Biochemist: The target is a bacterial DUF4351 domain-containing protein: MKTDALFYELFKIDPKSLFELVGLKAEGDYAFESITAKTTEKRFDGFFRRTDAAGPNIFLEVQGWQDPKIYWRTFREICTWYEQSDSTEPFTAVILFTDRKYDPENRSLSCVRPNRMIRAYLGECLKKTGDRPGALTVLKPFALSDKNELQGAVRKWKTDIFSLNLPEYQTKNLAELLVYAVLQRFPELSRKEIEAMLELTPLDKTVAGQELIQIGMRQGIEQGIKQGIEQGIEQGIEQGIKQGIKQGINKGELIGEIRMAQRILKRTVSSRQELAEKPVEELKEIFHQLEAKLDGLS

The starting design is a 78-residue minibinder: SSRFAGAPTDEEAIAEILRALARAFDYYDENGGDDDDPELQEAMDYVLDFFLDGIEDDDDMAELMDYADKLVDFLDRR

Co-folded model of the target and the binder:
């Protein structure tokens, strides 16, 4: 989903907006950083490090579609980052679901530790934030239920953004994020229509506009590939591991994933030799069934 | 005494334990998982349960450190 690029750019501009959005009381000043879990080569949707004193590292994942393994995947990515870093700080994870239906219905194991993993739901967060002017104004399109209210709402949102007394380049960046959010919420609208409603200079000619286009294109390609692989696994086993082949994925990695899922489900862990004797296609089916049960628990 | 008990706080010990878990994940990826050692399985299960099942007993930190030590001992021998 291209929506995660919006949150990334928003929190890069204004890290404290995360805390306001999700109601997280974190002491001190936090800086946004771009980090990647080396093993997966996946960039976190956000990483926030306290800069004025010691404090927890805050990891953000924005979940805009169905992923039954979101909790254990997020936890594994966090562990991987700790292996590659020298940080002595603990973690807090925020999983921001763009819709409550994307949170797997059964209990997530991580939901019993609210001080370590925080579940946030975009619509509920936006209702609690209210109408106060701020960087979060760029997210208001996701709270709008009626397209007929859009033109009046866009005028107010522009006024609120311009009232923040930010440097001109930051104000333009927030306006570009607002255009992007409106496009995501109402995909039938054109960029020109939205820019006309906002009375903006064409954004594709600004540095921020060019960066958002590049990020949106890159994120759209990456998300489309990721979603296609994950949907293939969820909808059937025929192509799941074939689509998950990211150069050099081998039978050994699949066996390791099976055994780790068995541990998480508190099952007897199959021996490596037993699994290695099975064809890859059988291992894919075993893993698919374990993933389904992880969804049922969480 | 535990290698994690030298950390100044429980929070810093937790960061070191997360690094140990990442090594365990790497080990499983490289070896297709390891079922040869019941102590490894027990240690992994306890450490994962601590972070994923919401064990809320404060005495669990000492036990967590003990199991994390067993995990690292196993990984260091491999």
């Amino acid at each position: 989903m291209k929506t995660d690029a919006l949150f990334y750019e928003l929190f890069k501009i204004d890290p404290k907006s995360l805390f306001e959005l999700v109601g997280l009381k974190a002491e001190g000043d936090y800086a946004f950083e771009s980090i990647t879990a080396k093993t997966t080569e996946k960039r976190f949707d956000g990483f926030f490090r306290r800069t004025d004193a010691a404090g927890p590292n805050i990891f953000l994942e924005v979940q805009g579609w169905q992923d039954p393994k979101i909790y254990w995947r997020t936890f594994r990515e966090i562990c991987t980052w700790y292996e590659q870093s020298d940080s002595t700080e603990p973690f807090t994870a925020v999983i921001l679901f763009t819709d409550r239906k994307y949170d797997p219905e059964n209990r997530s194991l991580s939901c019993v530790r609210p001080n370590r993993m925080i579940r946030a739901y975009l619509g509920e967060c936006l209702k609690k934030t209210g109408d106060r002017p701020g960087a979060l104004t760029v997210l208001k399109p996701f709270a709008l239920s009626d397209k007929n209210e859009l033109q009046g709402a866009v005028r107010k949102w522009k006024t609120d953004i311009f009232s923040l007394n930010l440097p001109e380049y930051q104000t333009k960046n927030l306006a570009e994020l607002l255009v992007y959010a409106v496009l995501q919420r109402f995909p039938e609208l054109s960029r020109k229509e939205i820019e006309a409603m906002l009375e903006l200079t064409p954004l594709d000619k600004t540095v921020a506009g060019q960066e958002l286009i590049q990020i949106g294109m890159r994120q759209g390609i990456e998300q489309g590939i990721k979603q296609g692989i994950e949907q293939g696994i969820e909808q059937g086993i025929e192509q799941g591991i074939k689509q998950g082949i990211k150069q050099g994925i081998n039978k050994g990695e699949l066996i390791g994933e099976i055994r780790m899922a068995q541990r998480i489900l508190k099952r007897t862990v199959s021996s490596r030799q037993e699994l290695a004797e099975k064809p890859v296609e059988e291992l894919k089916e075993i893993f698919h069934q374990l993933e389904a049960k992880l969804d049922g628990l969480s | 005494s535990s290698r994690f008990a030298g950390a100044p706080t429980d929070e810093e010990a937790i960061a070191e334990i997360l690094r140990a878990l990442a090594r365990a994940f790497d080990y499983y990826d490289e070896n297709g998982g390891d079922d040869d050692d019941p102590e490894l399985q027990e240690a992994m299960d306890y450490v994962l349960d601590f972070f994923l099942d919401g064990i809320e007993d404060d005495d669990d930190m000492a036990e967590l450190m003990d199991y994390a030590d067993k995990l690292v001992d196993f990984l260091d021998r491999r």

Where do they meet?

Structural biologist: The binder's first helix lies along a target helix bearing Phe75, Arg76, Cys79, Tyr82 and Glu83, and reaches the loop beyond. Its second helix touches the target's Phe75 and Arg113. All structures and effects here are computed, with none measured experimentally.

Biochemist: Do the binder substitutions Leu18→Phe, Gly33→Ser and Phe50→Tyr reduce affinity?

Structural biologist: Yes, predicted affinity decreases, and no reliable pose emerges. Leu18, in the first helix, nestles among the target's Phe75, Cys79, Tyr82 and Phe91, where a ring may be too bulky. But Phe50 also touches the target's Arg113, so blame is uncertain. Loop residue Gly33 has no lasting contact.

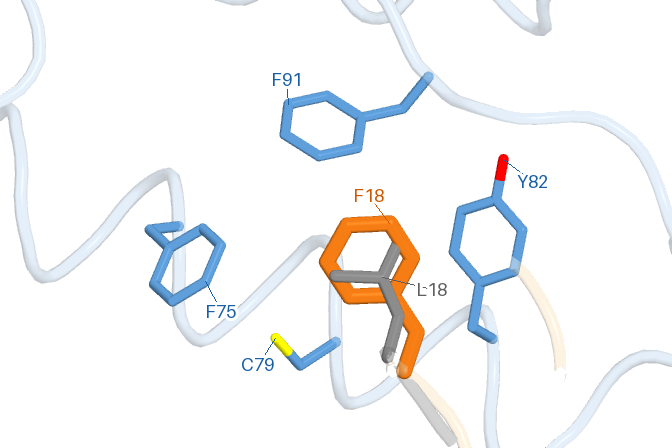
Leu18→Phe beside the target's Phe75, Cys79, Tyr82 and Phe91, with the old side chain gray, the new orange and target residues blue. The close-ups each come from a single predicted structure, whose polar contacts are dashed; the text follows the consensus of the predictions, so the two can differ.

Biochemist: Is Glu11→Gln likely to harm binding?

Structural biologist: No, it is predicted to help, and this design becomes the current lead. Both side chains rest on the target's Pro90 from the first helix, and a neutral amide may suit that nonpolar ring better. The binder's Leu48 also gains contact with the target's Phe75.

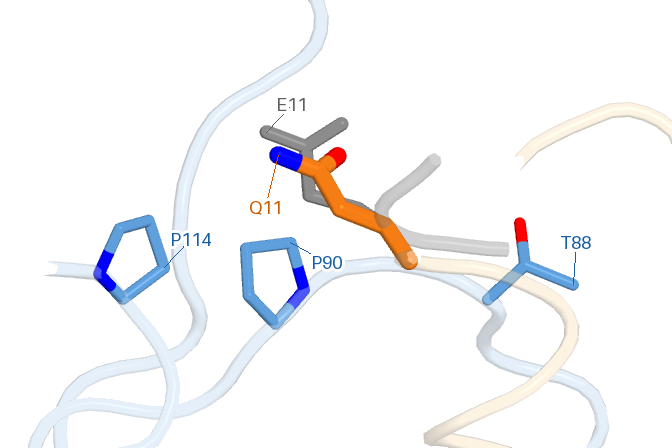
Glu11→Gln near the target's Thr88, Pro90 and Pro114.

Biochemist: Is Asp66→Glu expected to increase affinity?

Structural biologist: No, a large decrease is expected, with no dependable pose. Asp66, in the third helix, makes no steady contact with the target, so the contacts don't explain this.

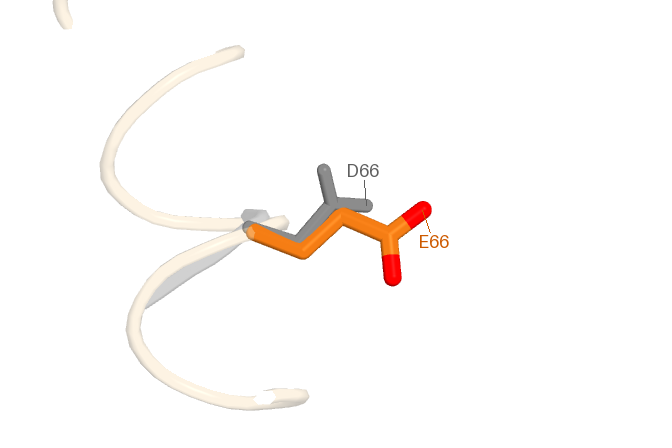
Asp66→Glu, with no target residue close enough to show.

Biochemist: Glu12→Trp, Ile14→Ser and Phe25→Met: good idea or bad?

Structural biologist: Bad; predicted binding drops sharply and the pose becomes uncertain. These first-helix residues all touch the target: Glu12 at Thr88, Ile14 at Asn115, and Phe25 at Trp72 and Arg76. Added bulk at 12, a smaller polar group at 14 or the lost ring at 25 could each matter.

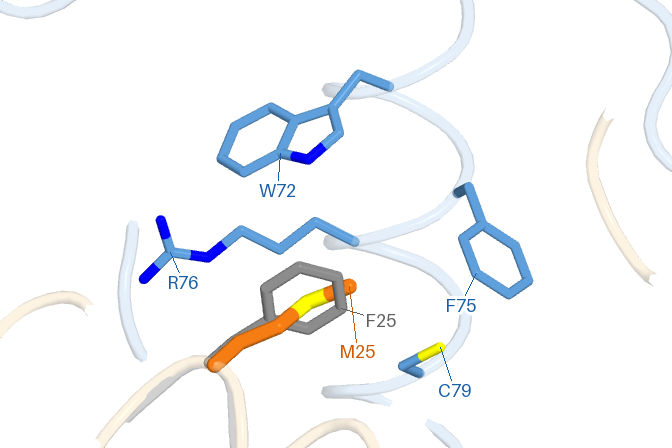
Phe25→Met beside the target's Trp72, Phe75, Arg76 and Cys79.

Biochemist: Does Ala22→Lys reduce affinity?

Structural biologist: Yes, predicted affinity falls steeply, leaving no convincing pose. Ala22 sits where the first helix meets the target's Cys79 and Glu83. Lysine could in principle pair with that glutamate, but there is probably too little room.

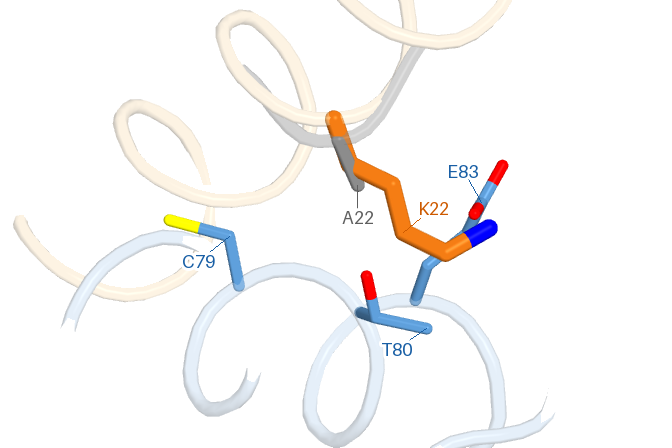
Ala22→Lys facing the target's Cys79, Thr80 and Glu83.

Biochemist: Are Gln11→Arg, Leu18→Phe and Glu56→Arg likely to be harmful?

Structural biologist: Yes, very harmful in the prediction, with no trustworthy pose. Arginine puts a charge back beside the target's Pro90, while loop residue Glu56 has no regular contact. Both designs with Phe18 fare poorly, which suggests crowding, though that substitution never appears alone.

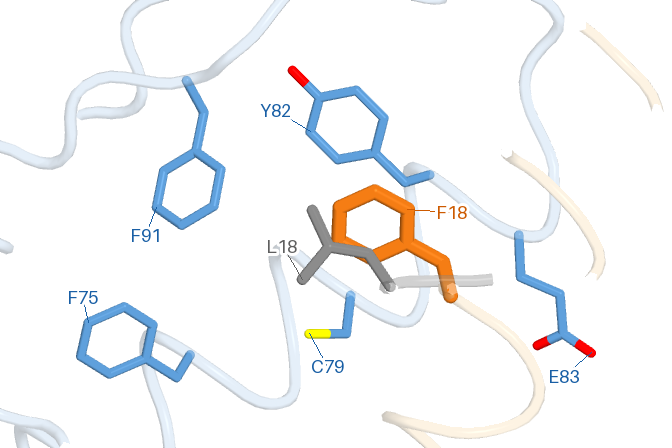
Leu18→Phe among the target's Phe75, Cys79, Tyr82, Glu83 and Phe91.

Biochemist: Are Leu52→Phe and Asp53→Gln expected to increase affinity?

Structural biologist: Yes, an increase is expected, making this the current lead. In the second helix, Leu52 touches the target's Phe75 and Met117; in a shifted pose, Phe52 meets Trp72, Phe75, Val112 and Pro114. Asp53 only grazes the target's Arg107, and Gln53 has no stable partner. Broader hydrophobic packing may help, but the substitutions can't be separated.

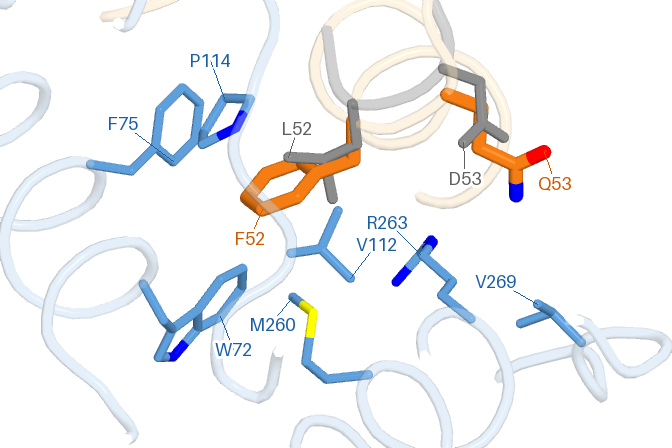
Leu52→Phe and Asp53→Gln, with target residues including Trp72, Phe75, Val112 and Pro114.

Biochemist: Asp35→Lys: good or bad for binding?

Structural biologist: Bad; modelled binding drops a long way, and the binder finds no clear pose. This loop aspartate just brushes the target's Arg272. Reversing the charge might cause repulsion, though so faint a contact is thin evidence.

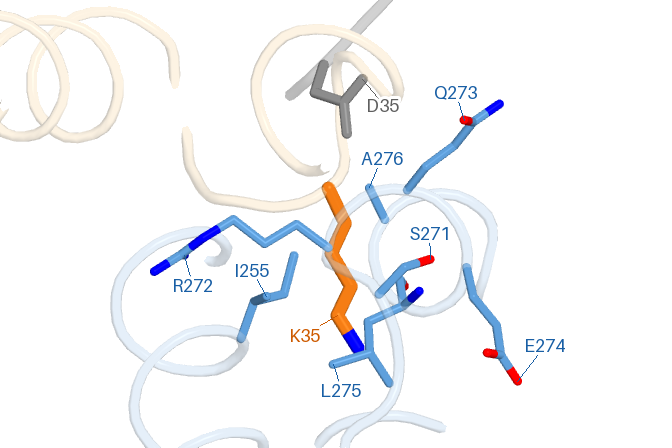
Asp35→Lys near the target's Ser271, Arg272 and Gln273.

Biochemist: Does Leu40→Phe reduce affinity?

Structural biologist: No, predicted affinity increases, and this becomes the current lead. Leu40, in the second helix, has no consistent contact, whereas Phe40 reaches the target's Trp72, plausibly a favorable meeting of aromatic rings. The pose shifts: the binder's Asp26 gains a salt bridge to Arg76 and its Gln11 a hydrogen bond to the Thr88 backbone, while its Phe25 leaves Trp72.

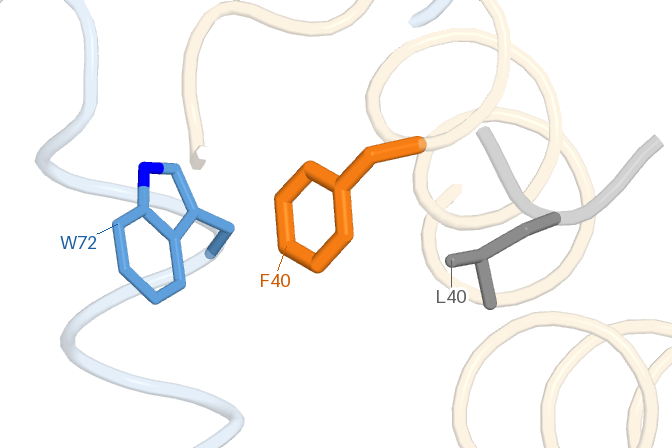
Leu40→Phe beside the target's Trp72.

Biochemist: Are Ala22→Asp and Asp36→Pro likely to hurt?

Structural biologist: Yes, severe harm is predicted, and no pose is credible. Asp22 would bring bulk and negative charge beside the target's Glu83, while proline removes loop residue Asp36's salt bridge to the target's Lys69. Either could be responsible, though the earlier lysine result also suggests position 22 is cramped.

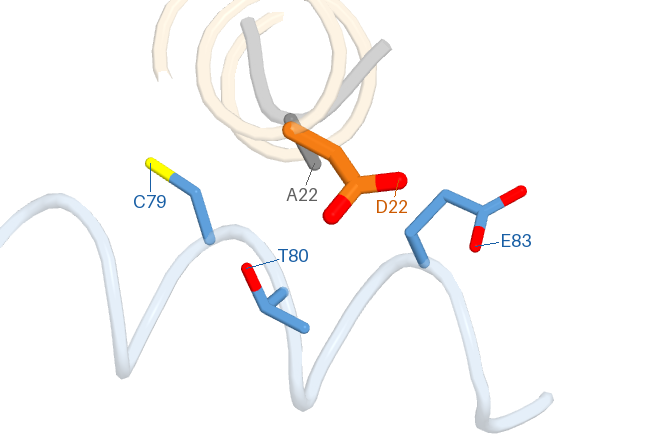
Ala22→Asp facing the target's Cys79, Thr80 and Glu83.

Biochemist: Is Gly54→Trp expected to raise affinity?

Structural biologist: No, a large decrease is expected. This loop glycine skims the target's Cys111, and tryptophan merely skims Arg113. The pose moves, and although the binder's Asp35 now pairs with Arg76, its Asp26 loses that partner and its Phe25 leaves Phe75. The loop may need glycine's flexibility.

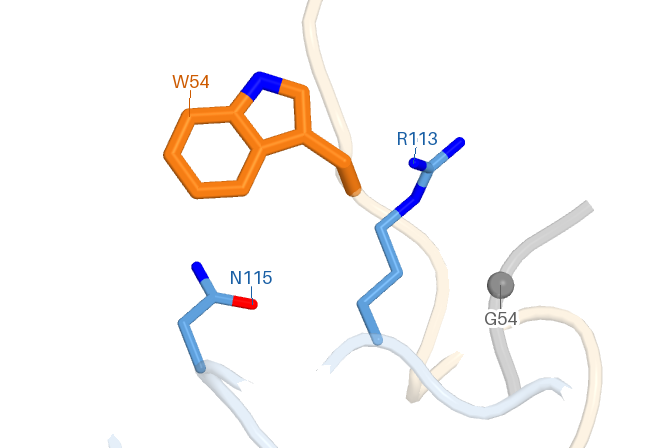
Gly54→Trp near the target's Arg113 and Asn115.

Biochemist: Asp29→Glu, Phe52→Leu and Leu71→Phe: good idea or bad?

Structural biologist: Good; predicted affinity rises, so this is now the current lead. In the first helix, Glu29 keeps the salt bridge to the target's Arg76. Phe52 by now touches the target's Tyr71 and Met117; leucine retains both, adds Leu109, and forms backbone hydrogen bonds with Ser110 and Cys111. Perhaps the smaller side chain lets the backbones approach. Binder position 71, in the third helix, stays clear of the target, and no single substitution can claim the gain.

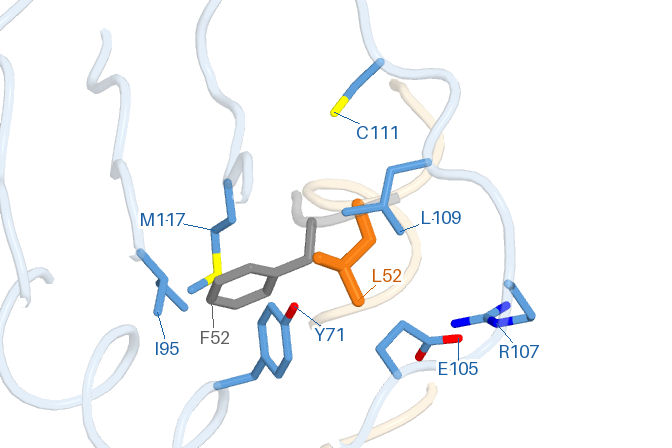
Phe52→Leu among target residues including Tyr71, Leu109, Cys111 and Met117.

Biochemist: Does Met44→Ile reduce affinity?

Structural biologist: Yes, computed affinity drops heavily, with no settled pose. Met44, in the second helix, lies against the target's Trp72 and Phe75. Its flexible chain probably fits those rings in a way that shorter, branched isoleucine cannot.

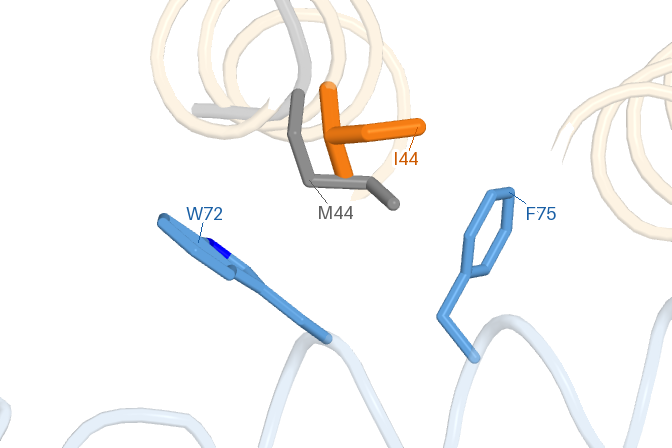
Met44→Ile against the target's Trp72 and Phe75.

Biochemist: Are Arg19→Lys and Glu29→Asp likely to be harmful?

Structural biologist: No, they are predicted to be about neutral, and the current lead stays. In the first helix, Lys19 loses arginine's hydrogen bonds to the target's Tyr82 and Ser87 backbone, but still touches Tyr82 and Glu83 and adds Asp86. Asp29 keeps the salt bridge to the target's Arg76, although the binder's Asp26 loses its own.

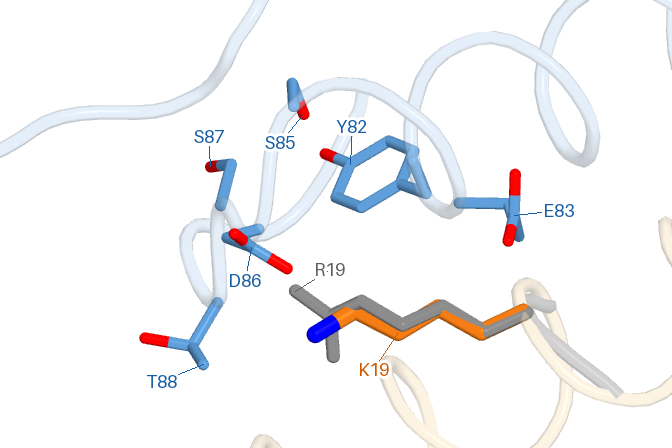
Arg19→Lys near the target's Tyr82, Glu83, Asp86 and Ser87.

Biochemist: Which design is best overall?

Structural biologist: The one carrying Glu11→Gln, Asp29→Glu, Leu40→Phe, Asp53→Gln and Leu71→Phe, with leucine restored at 52. Its modelled interface is confident, and its predicted binding is far better than the start's: SSRFAGAPTDQEAIAEILRALARAFDYYEENGGDDDDPEFQEAMDYVLDFFLQGIEDDDDMAELMDYADKFVDFLDRR

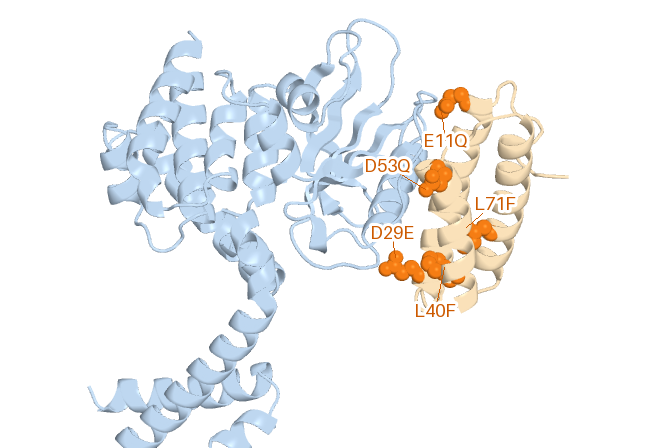
The final complex, with the target pale blue, the binder pale orange and side chains that differ from the start as orange spheres.

Biochemist: So what does this target want from a binder?

Structural biologist: The predictions favor well-fitted hydrophobic side chains: binder Leu18 against the target's Phe75, Cys79, Tyr82 and Phe91; aromatic Phe40 and flexible Met44 against Trp72; and Leu48, Phe51 and Leu52 across Tyr71, Phe75 and Met117. Around that core, they favor neutral glutamine at binder position 11, arginine or lysine at 19, and acids at 26 and 29 facing the target's Arg76 and at 35 and 36 facing its Lys69.

They favor keeping the binder's Ala22 and Gly54 small, and avoiding isoleucine at 44, lysine at 35 and, less certainly, phenylalanine at 18. Even away from the interface, as at binder position 66, a conservative substitution can be costly in the predictions.